# Reshaping a minibinder against a globin-sensor domain

The target was a globin-sensor domain-containing protein from the leotiomyceta fungi, and the starting design was a 73-residue minibinder with three helices. All structures and binding effects described here were computed, and none was measured in a laboratory.

Target sequence: MYADPPRTMERVSRRDIFTSLPARIQWLHSFLEFGTDDVQALISGQKYIKAVIPAIVNIVYKKLLKYDITARVFTTRDSRDEGPVESWPTEDSAQIEHRKMFLRWYLTKLNSDCTRRDTYAGVVSESAQWYRLL

Starting design: QESPEEPLREFRRKDPKKAKRFFKSFFIALVLLANGNDNDDDDDDDTYLPMLLIAITFLHVLEDIVEEEEEEQ

The predicted pose of the binder on its target:
């Protein structure tokens, strides 16, 4: 016998979330309480975050490559694979250079198009397309 | 020479409430993009996991940079 959900529980279509990026983003906006105030805050910090993006990108990858447990994410497509590694990436590896370039582009794009809530839906879709072409 | 993070620290000092909202909103934007990269039902690898890890690490570094001025003196 199956129980009905409590009346206070909001139903969310798993199919919509799994198969529709716009639906997933809309739900995430509600779940995280992301709204107009957040967009205004992003605009207010836009020039300040722009100044630090290149430096932080470098620090991020330096941190992620410092330990095998985090660097392993860049060595195999299956992060659950704990087997031996043929080659460990370094900050000078072509893969890491490309990832830094993508991250700088991604953050710059995200930061430059932060004037409206629907802009973040558009940025997400465009970034996914760009990432696939890399 | 002027550090690139000093304007961000001043932004936080002048308006802590707005700055707190900015960091929350920026993190949310990173999470939203990490979710957008997983469009395919691909059997290969979890390409979304590296992006999420990167986003969390970026936020940590960003907060660490902003907090350094408050530790001493």
């Amino acid at each position: 016998m199956y129980a009905d959900p409590p009346r206070t529980m909001e139903r969310v279509s798993r199919r919509d979330i799994f198969t529709s990026l716009p639906a997933r983003i809309q739900w995430l906006h509600s779940f995280l309480e992301f709204g107009t105030d957040d967009v205004q805050a992003l605009i207010s910090g836009q020039k300040y975050i722009k100044a630090v993006i290149p430096a932080i990108v470098n620090i991020v990858y330096k941190k992620l490559l410092k330990y095998d447990i985090t660097a392993r994410v860049f060595t195999t497509r299956d992060s659950r694979d704990e087997g031996p590694v043929e080659s460990w990436p370094t900050e000078d590896s072509a893969q890491i250079e490309h990832r830094k370039m993508f991250l700088r582009w991604y953050l710059t794009k995200l930061n430059s198009d932060c004037t409206r809530r629907d802009t973040y839906a558009g940025v997400v879709s465009e970034s996914a397309q760009w990432y696939r072409l890399l | 020479q002027e550090s690139p993070e000093e304007p961000l620290r001043e932004f936080r000092r002048k308006d802590p409430k707005k700055a707190k909202r900015f960091f929350k909103s920026f993190f949310i934007a990173l999470v939203l993009l990490a979710n957008g990269n997983d469009n395919d039902d691909d059997d290969d690898d979890d390409t979304y996991l590296p992006m999420l890890l990167i986003a969390i690490t970026f936020l940590h570094v960003l907060e660490d940079i902003v907090e350094e001025e408050e530790e001493e003196q």

The binder's first helix lay against target Tyr48. Its second set Phe22 and Phe26 against target Leu42 and Ile49, while binder Arg21, Lys24 and Ser25 made polar contacts with target Asp38. An acidic loop led into the third helix, where binder Phe58 met target Ile56, Val60 and Leu107.

Every replacement below was made in the binder, and each mutant was compared with the parent sequence, meaning the best design up to that point.

## 1. Phe22Ala and Gly36Asp

With Phe22Ala and Gly36Asp, predicted affinity fell sharply, and the parent sequence was kept. Phe22 had covered target Ala41, Leu42, Gly45 and Ile49, a patch that alanine is probably too small to fill. Gly36 had only grazed the target. The mutant could not be placed reliably, and either replacement may have contributed.

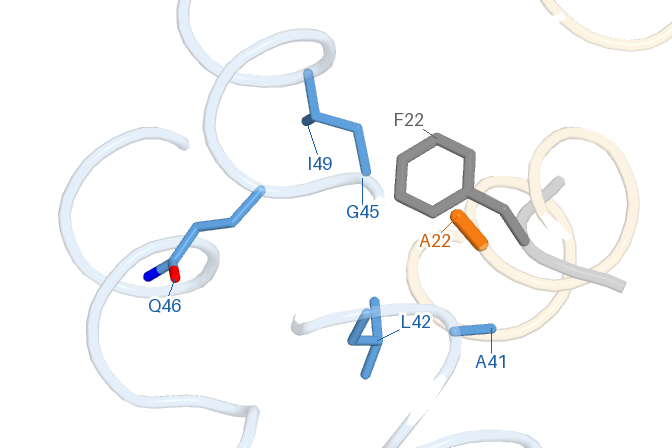
Phe22Ala is shown near target Leu42, Gly45 and Ile49, with the old side chain gray, the new one orange and target residues blue. These views use one predicted model apiece and draw its polar contacts as dashes; the discussion ignores those that don't recur across predictions.

## 2. Phe22Leu and Ile65Pro

Phe22Leu with Ile65Pro gave a poorer predicted binder, which was dropped. Its position on the target was uncertain. Leucine keeps the nonpolar character of Phe22 but lacks its flat ring. Proline may also have distorted the third helix, where Ile65 had touched target Ile56.

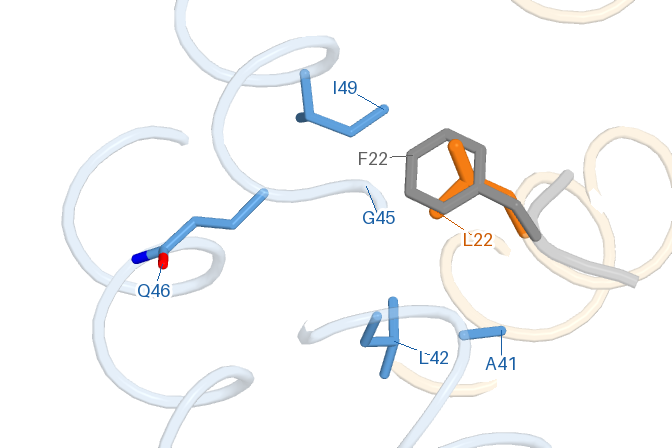
Phe22Leu is shown beside target Ala41, Leu42 and Ile49.

## 3. Ser25Ala and Met51Leu

Ser25Ala and Met51Leu left predicted binding about the same and were not retained. Alanine lost the serine's hydrogen bond to target Asp38 but still rested against that residue and Leu42, suggesting that the hydroxyl was dispensable. Neither side chain at binder position 51 made a consistent contact.

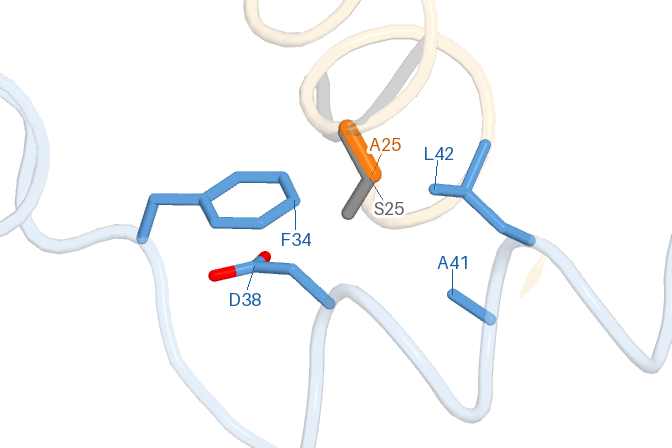
Ser25Ala is shown near target Asp38 and Leu42.

## 4. Asp40Glu and Ile65Arg

Predicted affinity hardly moved with Asp40Glu and Ile65Arg, so the parent sequence stayed. Both acids at binder position 40 merely brushed target Arg132. Arg65 leaned on target Ile59 in place of Ile56, which suggests an edge position with room for a charged tip.

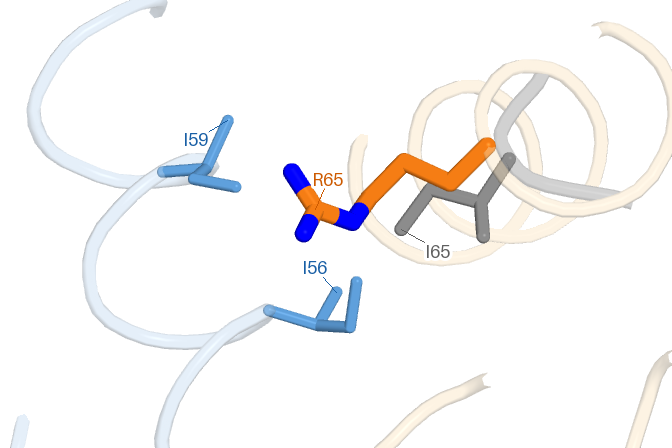
Ile65Arg is shown with target Ile56 and Ile59.

## 5. Pro4Tyr and Asn39Gln

Pro4Tyr and Asn39Gln made no clear predicted difference and were set aside. Tyr4 reached target Ala55 and Ile59, while Gln39 lost the asparagine's faint contact with target Arg132. The first helix gained contacts, but binder Leu8, Leu53 and Ile65 lost others, so the changes may have canceled out.

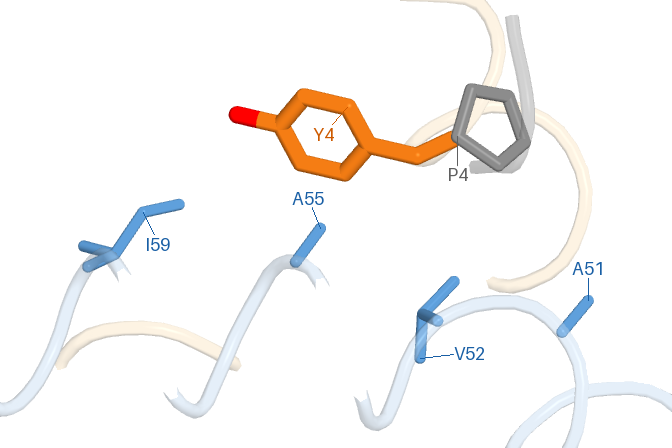
Pro4Tyr is shown near target Ala51, Val52, Ala55 and Ile59.

## 6. Asp45Phe and Phe58Tyr

Asp45Phe with Phe58Tyr brought a large predicted loss and was discarded. No dependable model of the complex emerged. Asp45 had scarcely reached target Ser79, whereas Phe58 had sat among target Ile56, Val60 and Leu107. A tyrosine hydroxyl could be costly in such nonpolar surroundings, although the loop replacement may also have mattered.

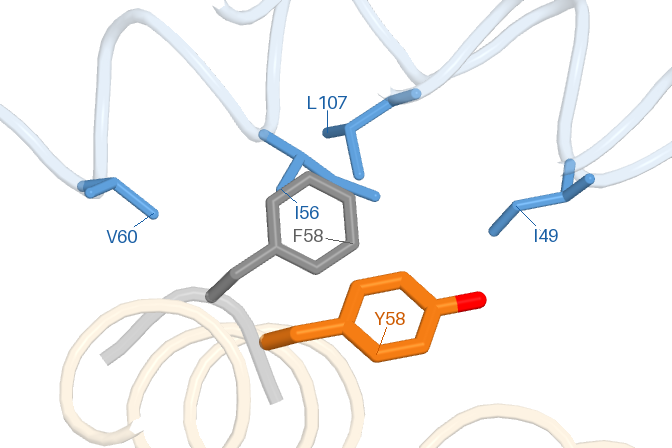
Phe58Tyr is shown among target Ile49, Ile56, Val60 and Leu107.

## 7. Pro7Lys and Leu32Ile

The calculation was indifferent to Pro7Lys and Leu32Ile, and neither was carried forward. Lys7 kept only a trace of the proline's contact with target Tyr48. Ile32 still met target Ile25 and Leu28 but exchanged His29 for Tyr120, apparently an even trade between similar side chains.

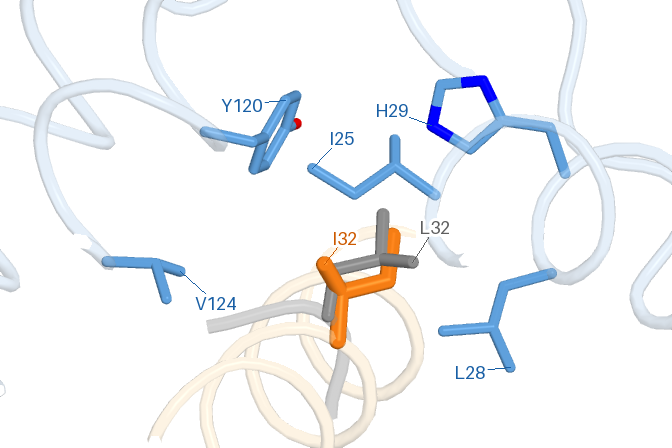
Leu32Ile is shown with target Ile25, Leu28, His29 and Tyr120.

## 8. Ser25Arg, Asn39Gln and Val61Met

Predicted binding was much weaker with Ser25Arg, Asn39Gln and Val61Met, and the parent sequence remained. Gln39 had been tolerated in mutant 5, which cast suspicion on the other two. Ser25 had fitted against target Asp38 and Leu42, and Val61 against target Ile56, Ile59 and Lys63. Longer side chains may have crowded either site, but the model was too uncertain to show this.

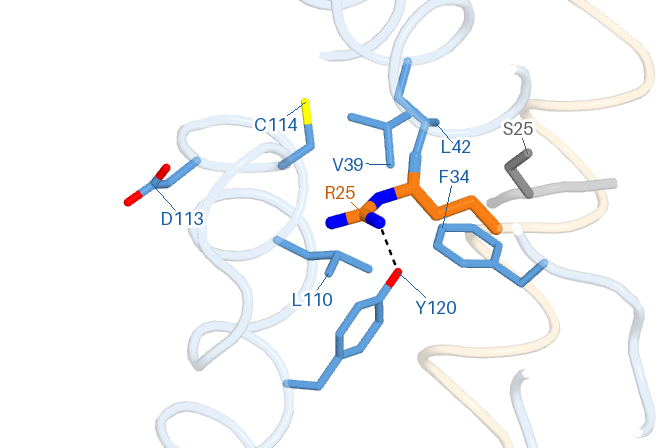
Ser25Arg is shown near target Phe34, Leu42, Leu110 and Asp113.

## 9. Phe22His and Phe26Asp

Phe22His and Phe26Asp were strongly disfavored by the calculation and were not kept. Both phenylalanines had contacted target Leu42 and Ile49, and the mutant found no convincing fit. Histidine is more polar than phenylalanine, and aspartate may have buried a charge without a partner.

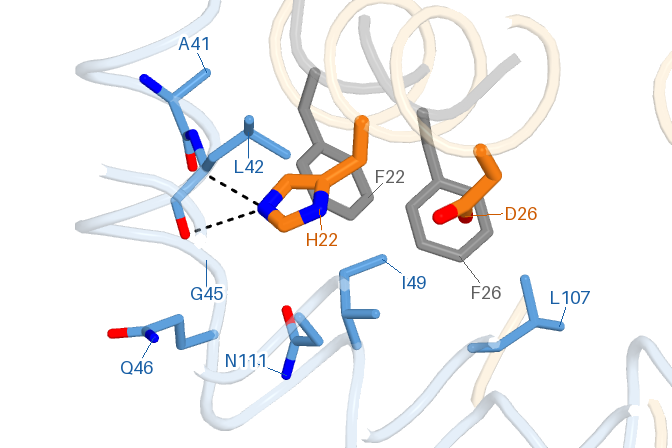
Phe22His and Phe26Asp are shown near target Leu42, Ile49, Leu107 and Asn111.

## 10. Asp45Asn, Ile54Pro and Phe58Tyr

The combination of Asp45Asn, Ile54Pro and Phe58Tyr lowered predicted affinity and was abandoned. Its binding arrangement was unresolved. Besides neutralizing a loop acid and again adding a hydroxyl at position 58, it put proline where Ile54 had met target Leu103. Proline lacks the backbone amide hydrogen that a helix needs, so it may have bent this one.

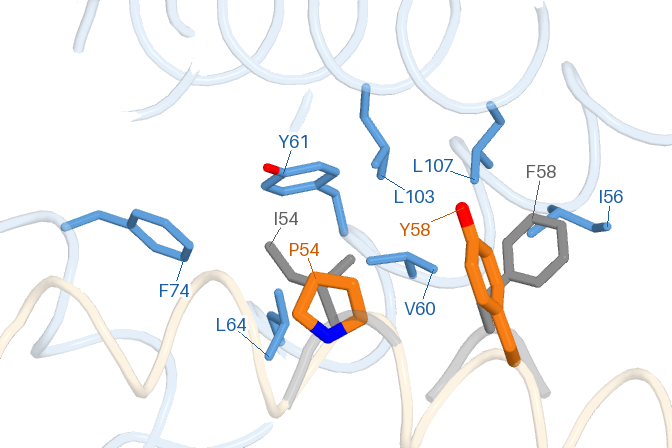
Phe58Tyr and Ile54Pro are shown near target Ile56, Val60, Leu103 and Leu107.

## 11. Arg21Tyr, Lys24Asn and His60Tyr

Arg21Tyr, Lys24Asn and His60Tyr produced a predicted loss, leaving the parent sequence in place. Arg21 and Lys24 had both formed salt bridges with target Asp38, while His60 had only skimmed target Lys63. Removing both positive charges is a plausible cause, though the mutant could not be positioned with confidence.

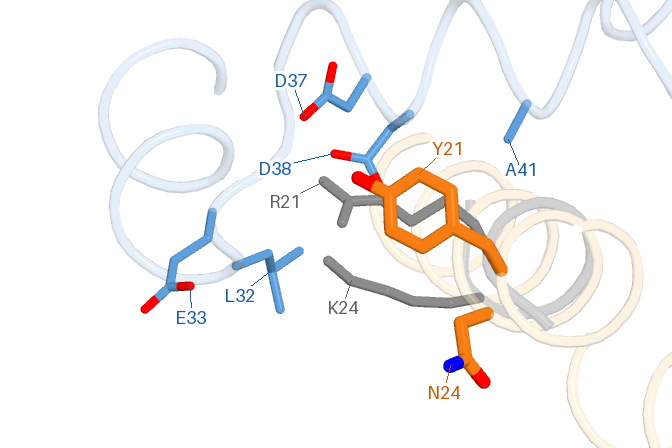
Arg21Tyr and Lys24Asn are shown near target Glu33, Asp37 and Asp38.

## 12. Phe26Asn and Asp46Asn

With Phe26Asn and Asp46Asn, predicted affinity rose sharply, and this mutant became the parent sequence. Asn26 gave up the ring's contacts with target Leu42 and Ile49 and formed a hydrogen bond with target Asn111. Unlike the aspartate of mutant 9, an amide can pair there without burying a charge.

In the loop, Asp46 had scarcely reached target Arg77, but Asn46 hydrogen-bonded to the backbone of target Arg77 and Ser79. Either new pairing could explain the gain, as the two were not tested separately.

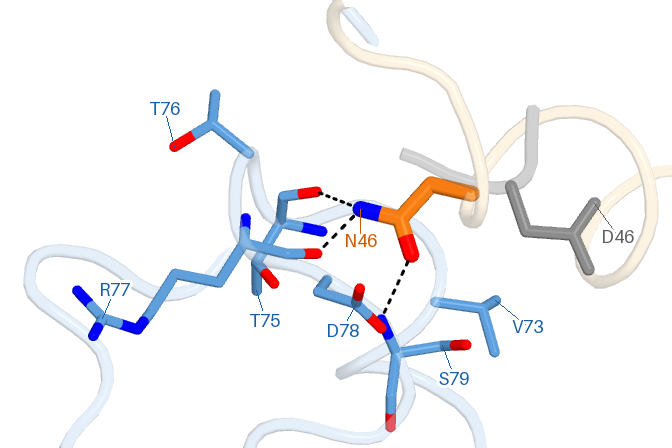
Asp46Asn is shown beside target Arg77, Asp78 and Ser79.

## 13. Leu32Glu and Thr47Asp

Leu32Glu and Thr47Asp made a better predicted binder, and both were carried forward. Glu32 lost the leucine's contacts with target Leu28 and Val124, but stayed against Ile25 and formed hydrogen bonds with target His29 and Tyr120. Asp47 kept the threonine's contact with target Tyr131, adding a hydrogen bond to it and a salt bridge with target Arg99. Both acids thus found polar partners, which probably outweighed the contacts lost, including some at binder Arg21 and Ser25.

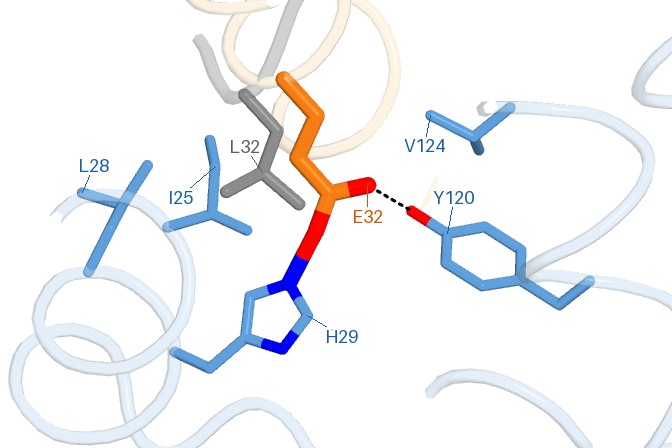
Leu32Glu is shown with target Ile25, His29 and Tyr120.

## 14. Glu5Asn and Phe58Leu

Glu5Asn with Phe58Leu weakened predicted binding greatly and was not adopted. No reliable complex was obtained. Glu5 had only brushed target Val52, so the likelier cause was the loss of Phe58's ring against target Ile56 and Leu107. Taken with the tyrosine mutants, this hinted that the site needs both bulk and a nonpolar tip.

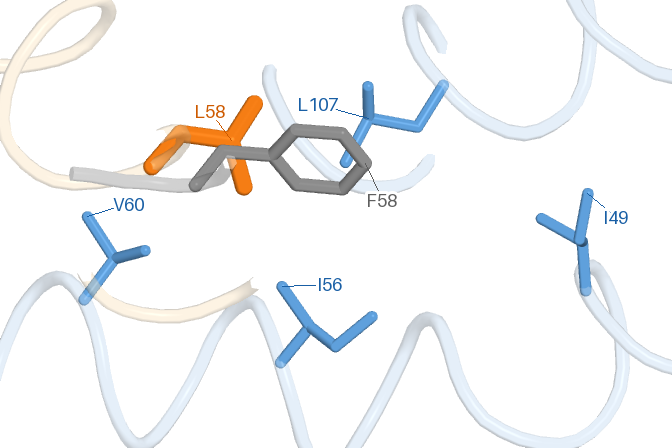
Phe58Leu is shown among target Ile56, Val60 and Leu107.

## 15. Phe11Tyr and Leu62Ile

Predicted affinity fell with Phe11Tyr and Leu62Ile, so the parent sequence stood. Tyr11 kept the contacts with target Gly45 and Tyr48 and added a hydrogen bond to Ser44. Ile62 stayed against target Ile49 and also reached Ile56. These contacts do not explain the loss.

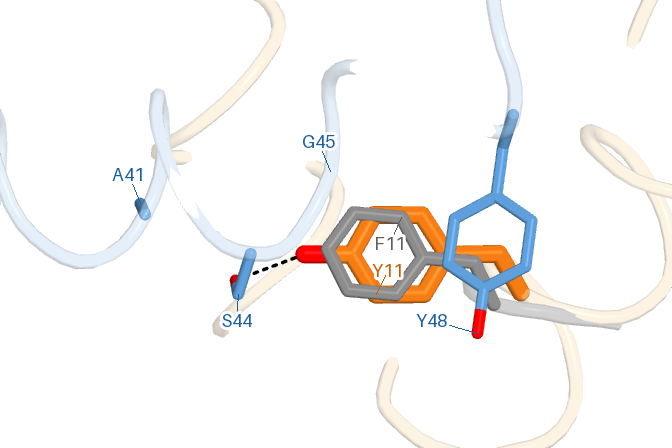
Phe11Tyr is shown near target Ser44, Gly45 and Tyr48.

## 16. Pro7Lys and Thr57Leu

Pro7Lys and Thr57Leu gave a far poorer predicted binder, which was discarded. Its placement was uncertain. Lys7, near target Tyr48, had been tolerated in mutant 7, albeit in an earlier parent sequence. Thr57 had nestled against target Val60, Lys63 and Leu64, where leucine may have been too bulky.

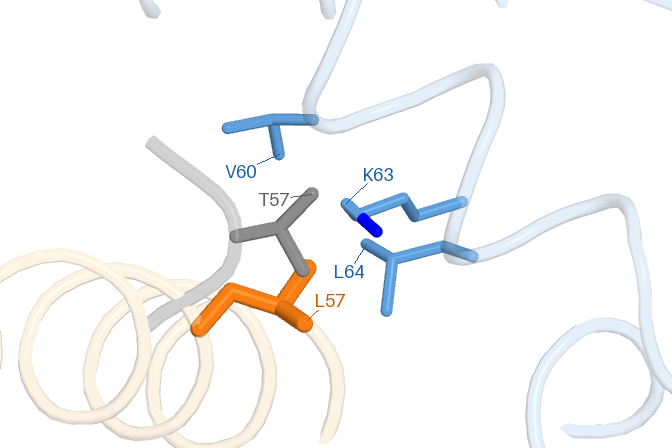
Thr57Leu is shown against target Val60, Lys63 and Leu64.

## 17. Asp38Gln, Leu49Met and His60Trp

Asp38Gln, Leu49Met and His60Trp left predicted affinity essentially unchanged and were not retained. Binder position 38 traded a faint contact with target Arg132 for one with target Arg24. Met49 touched target Ser79 instead of Val73, and Trp60 had less contact with target Lys63 than histidine had. A new salt bridge between binder Asp40 and target Arg132 brought no net predicted benefit.

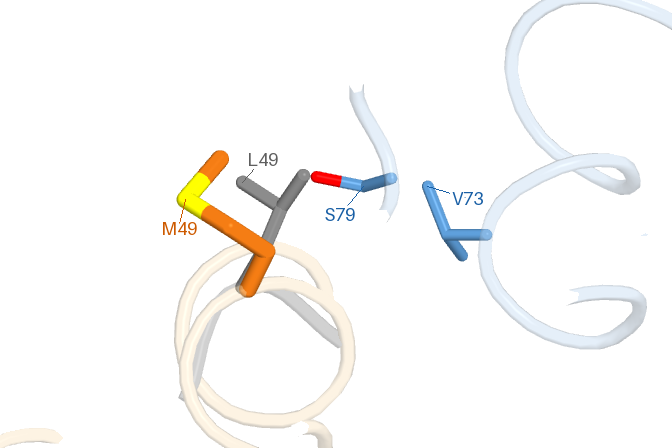
Leu49Met is shown with target Val73 and Ser79.

## 18. Lys24Arg, Asp44Ala and Asp47Glu

Lys24Arg, Asp44Ala and Asp47Glu yielded a predicted gain, and all were kept. Arg24 preserved the lysine's salt bridge with target Asp38 and its hydrogen bond to the backbone of target Leu32, though not the one to Glu33. Ala44 rested against target Arg77, where the aspartate had formed a salt bridge. Glu47 maintained the links to target Arg99 and Tyr131. Elsewhere, binder Asp38 gained a salt bridge with target Arg24. The contacts did not single out a cause.

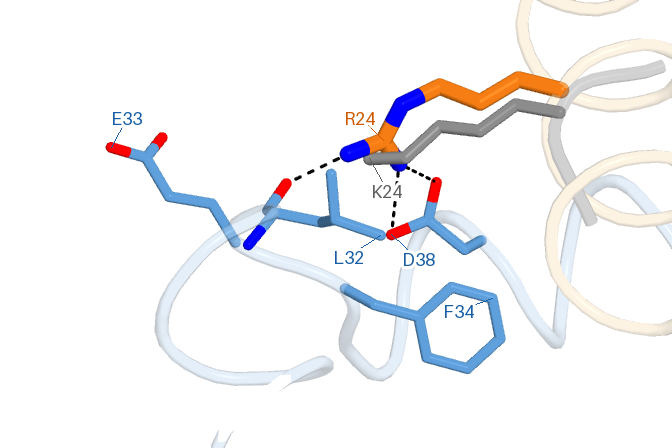
Lys24Arg is shown near target Leu32, Glu33 and Asp38.

## The final design

Mutant 18 was the best design overall, with far stronger predicted binding than the start and a confidently modelled interface. It differed from the start by Lys24Arg, Phe26Asn, Leu32Glu, Asp44Ala, Asp46Asn and Thr47Glu.

Final design: QESPEEPLREFRRKDPKKAKRFFRSNFIALVELANGNDNDDDDADNEYLPMLLIAITFLHVLEDIVEEEEEEQ

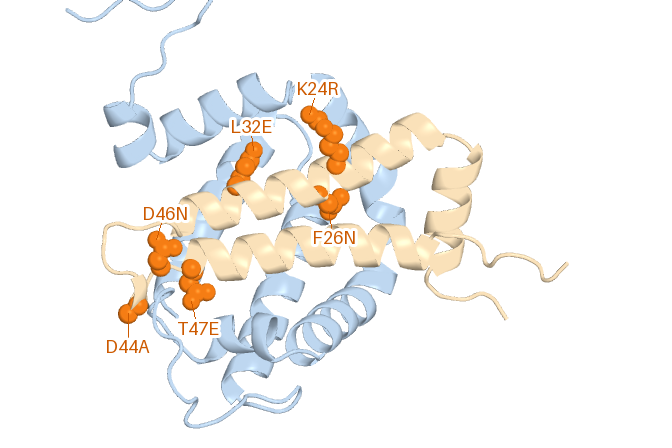
The final complex is shown with the target pale blue, the binder pale orange and the side chains that differ from the start as orange spheres.

## What this target wants from a binder

The predictions favored keeping phenylalanine at binder position 22, over target Leu42 and Ile49, and at 58, against target Ile56 and Leu107. They also favored compact side chains at binder positions 25, 57 and 61. These preferences are inferred, because every mutant combined replacements.

Around that core, the calculation favored polar groups with specific partners. These were asparagine at binder position 26 for target Asn111, glutamate at 32 for target His29, and an acid at 47 for target Arg99 and Tyr131. Positive charges at binder positions 21 and 24 suited target Asp38. Asparagine at 46 came with the largest predicted gain, though its backbone bonds were not evident in the final model.

The predictions argued against prolines in the third helix, substitutes for either core phenylalanine, longer side chains at the snug positions, and removing both positive charges beside target Asp38. Extra contacts at the edge of the interface were not enough on their own to raise predicted affinity.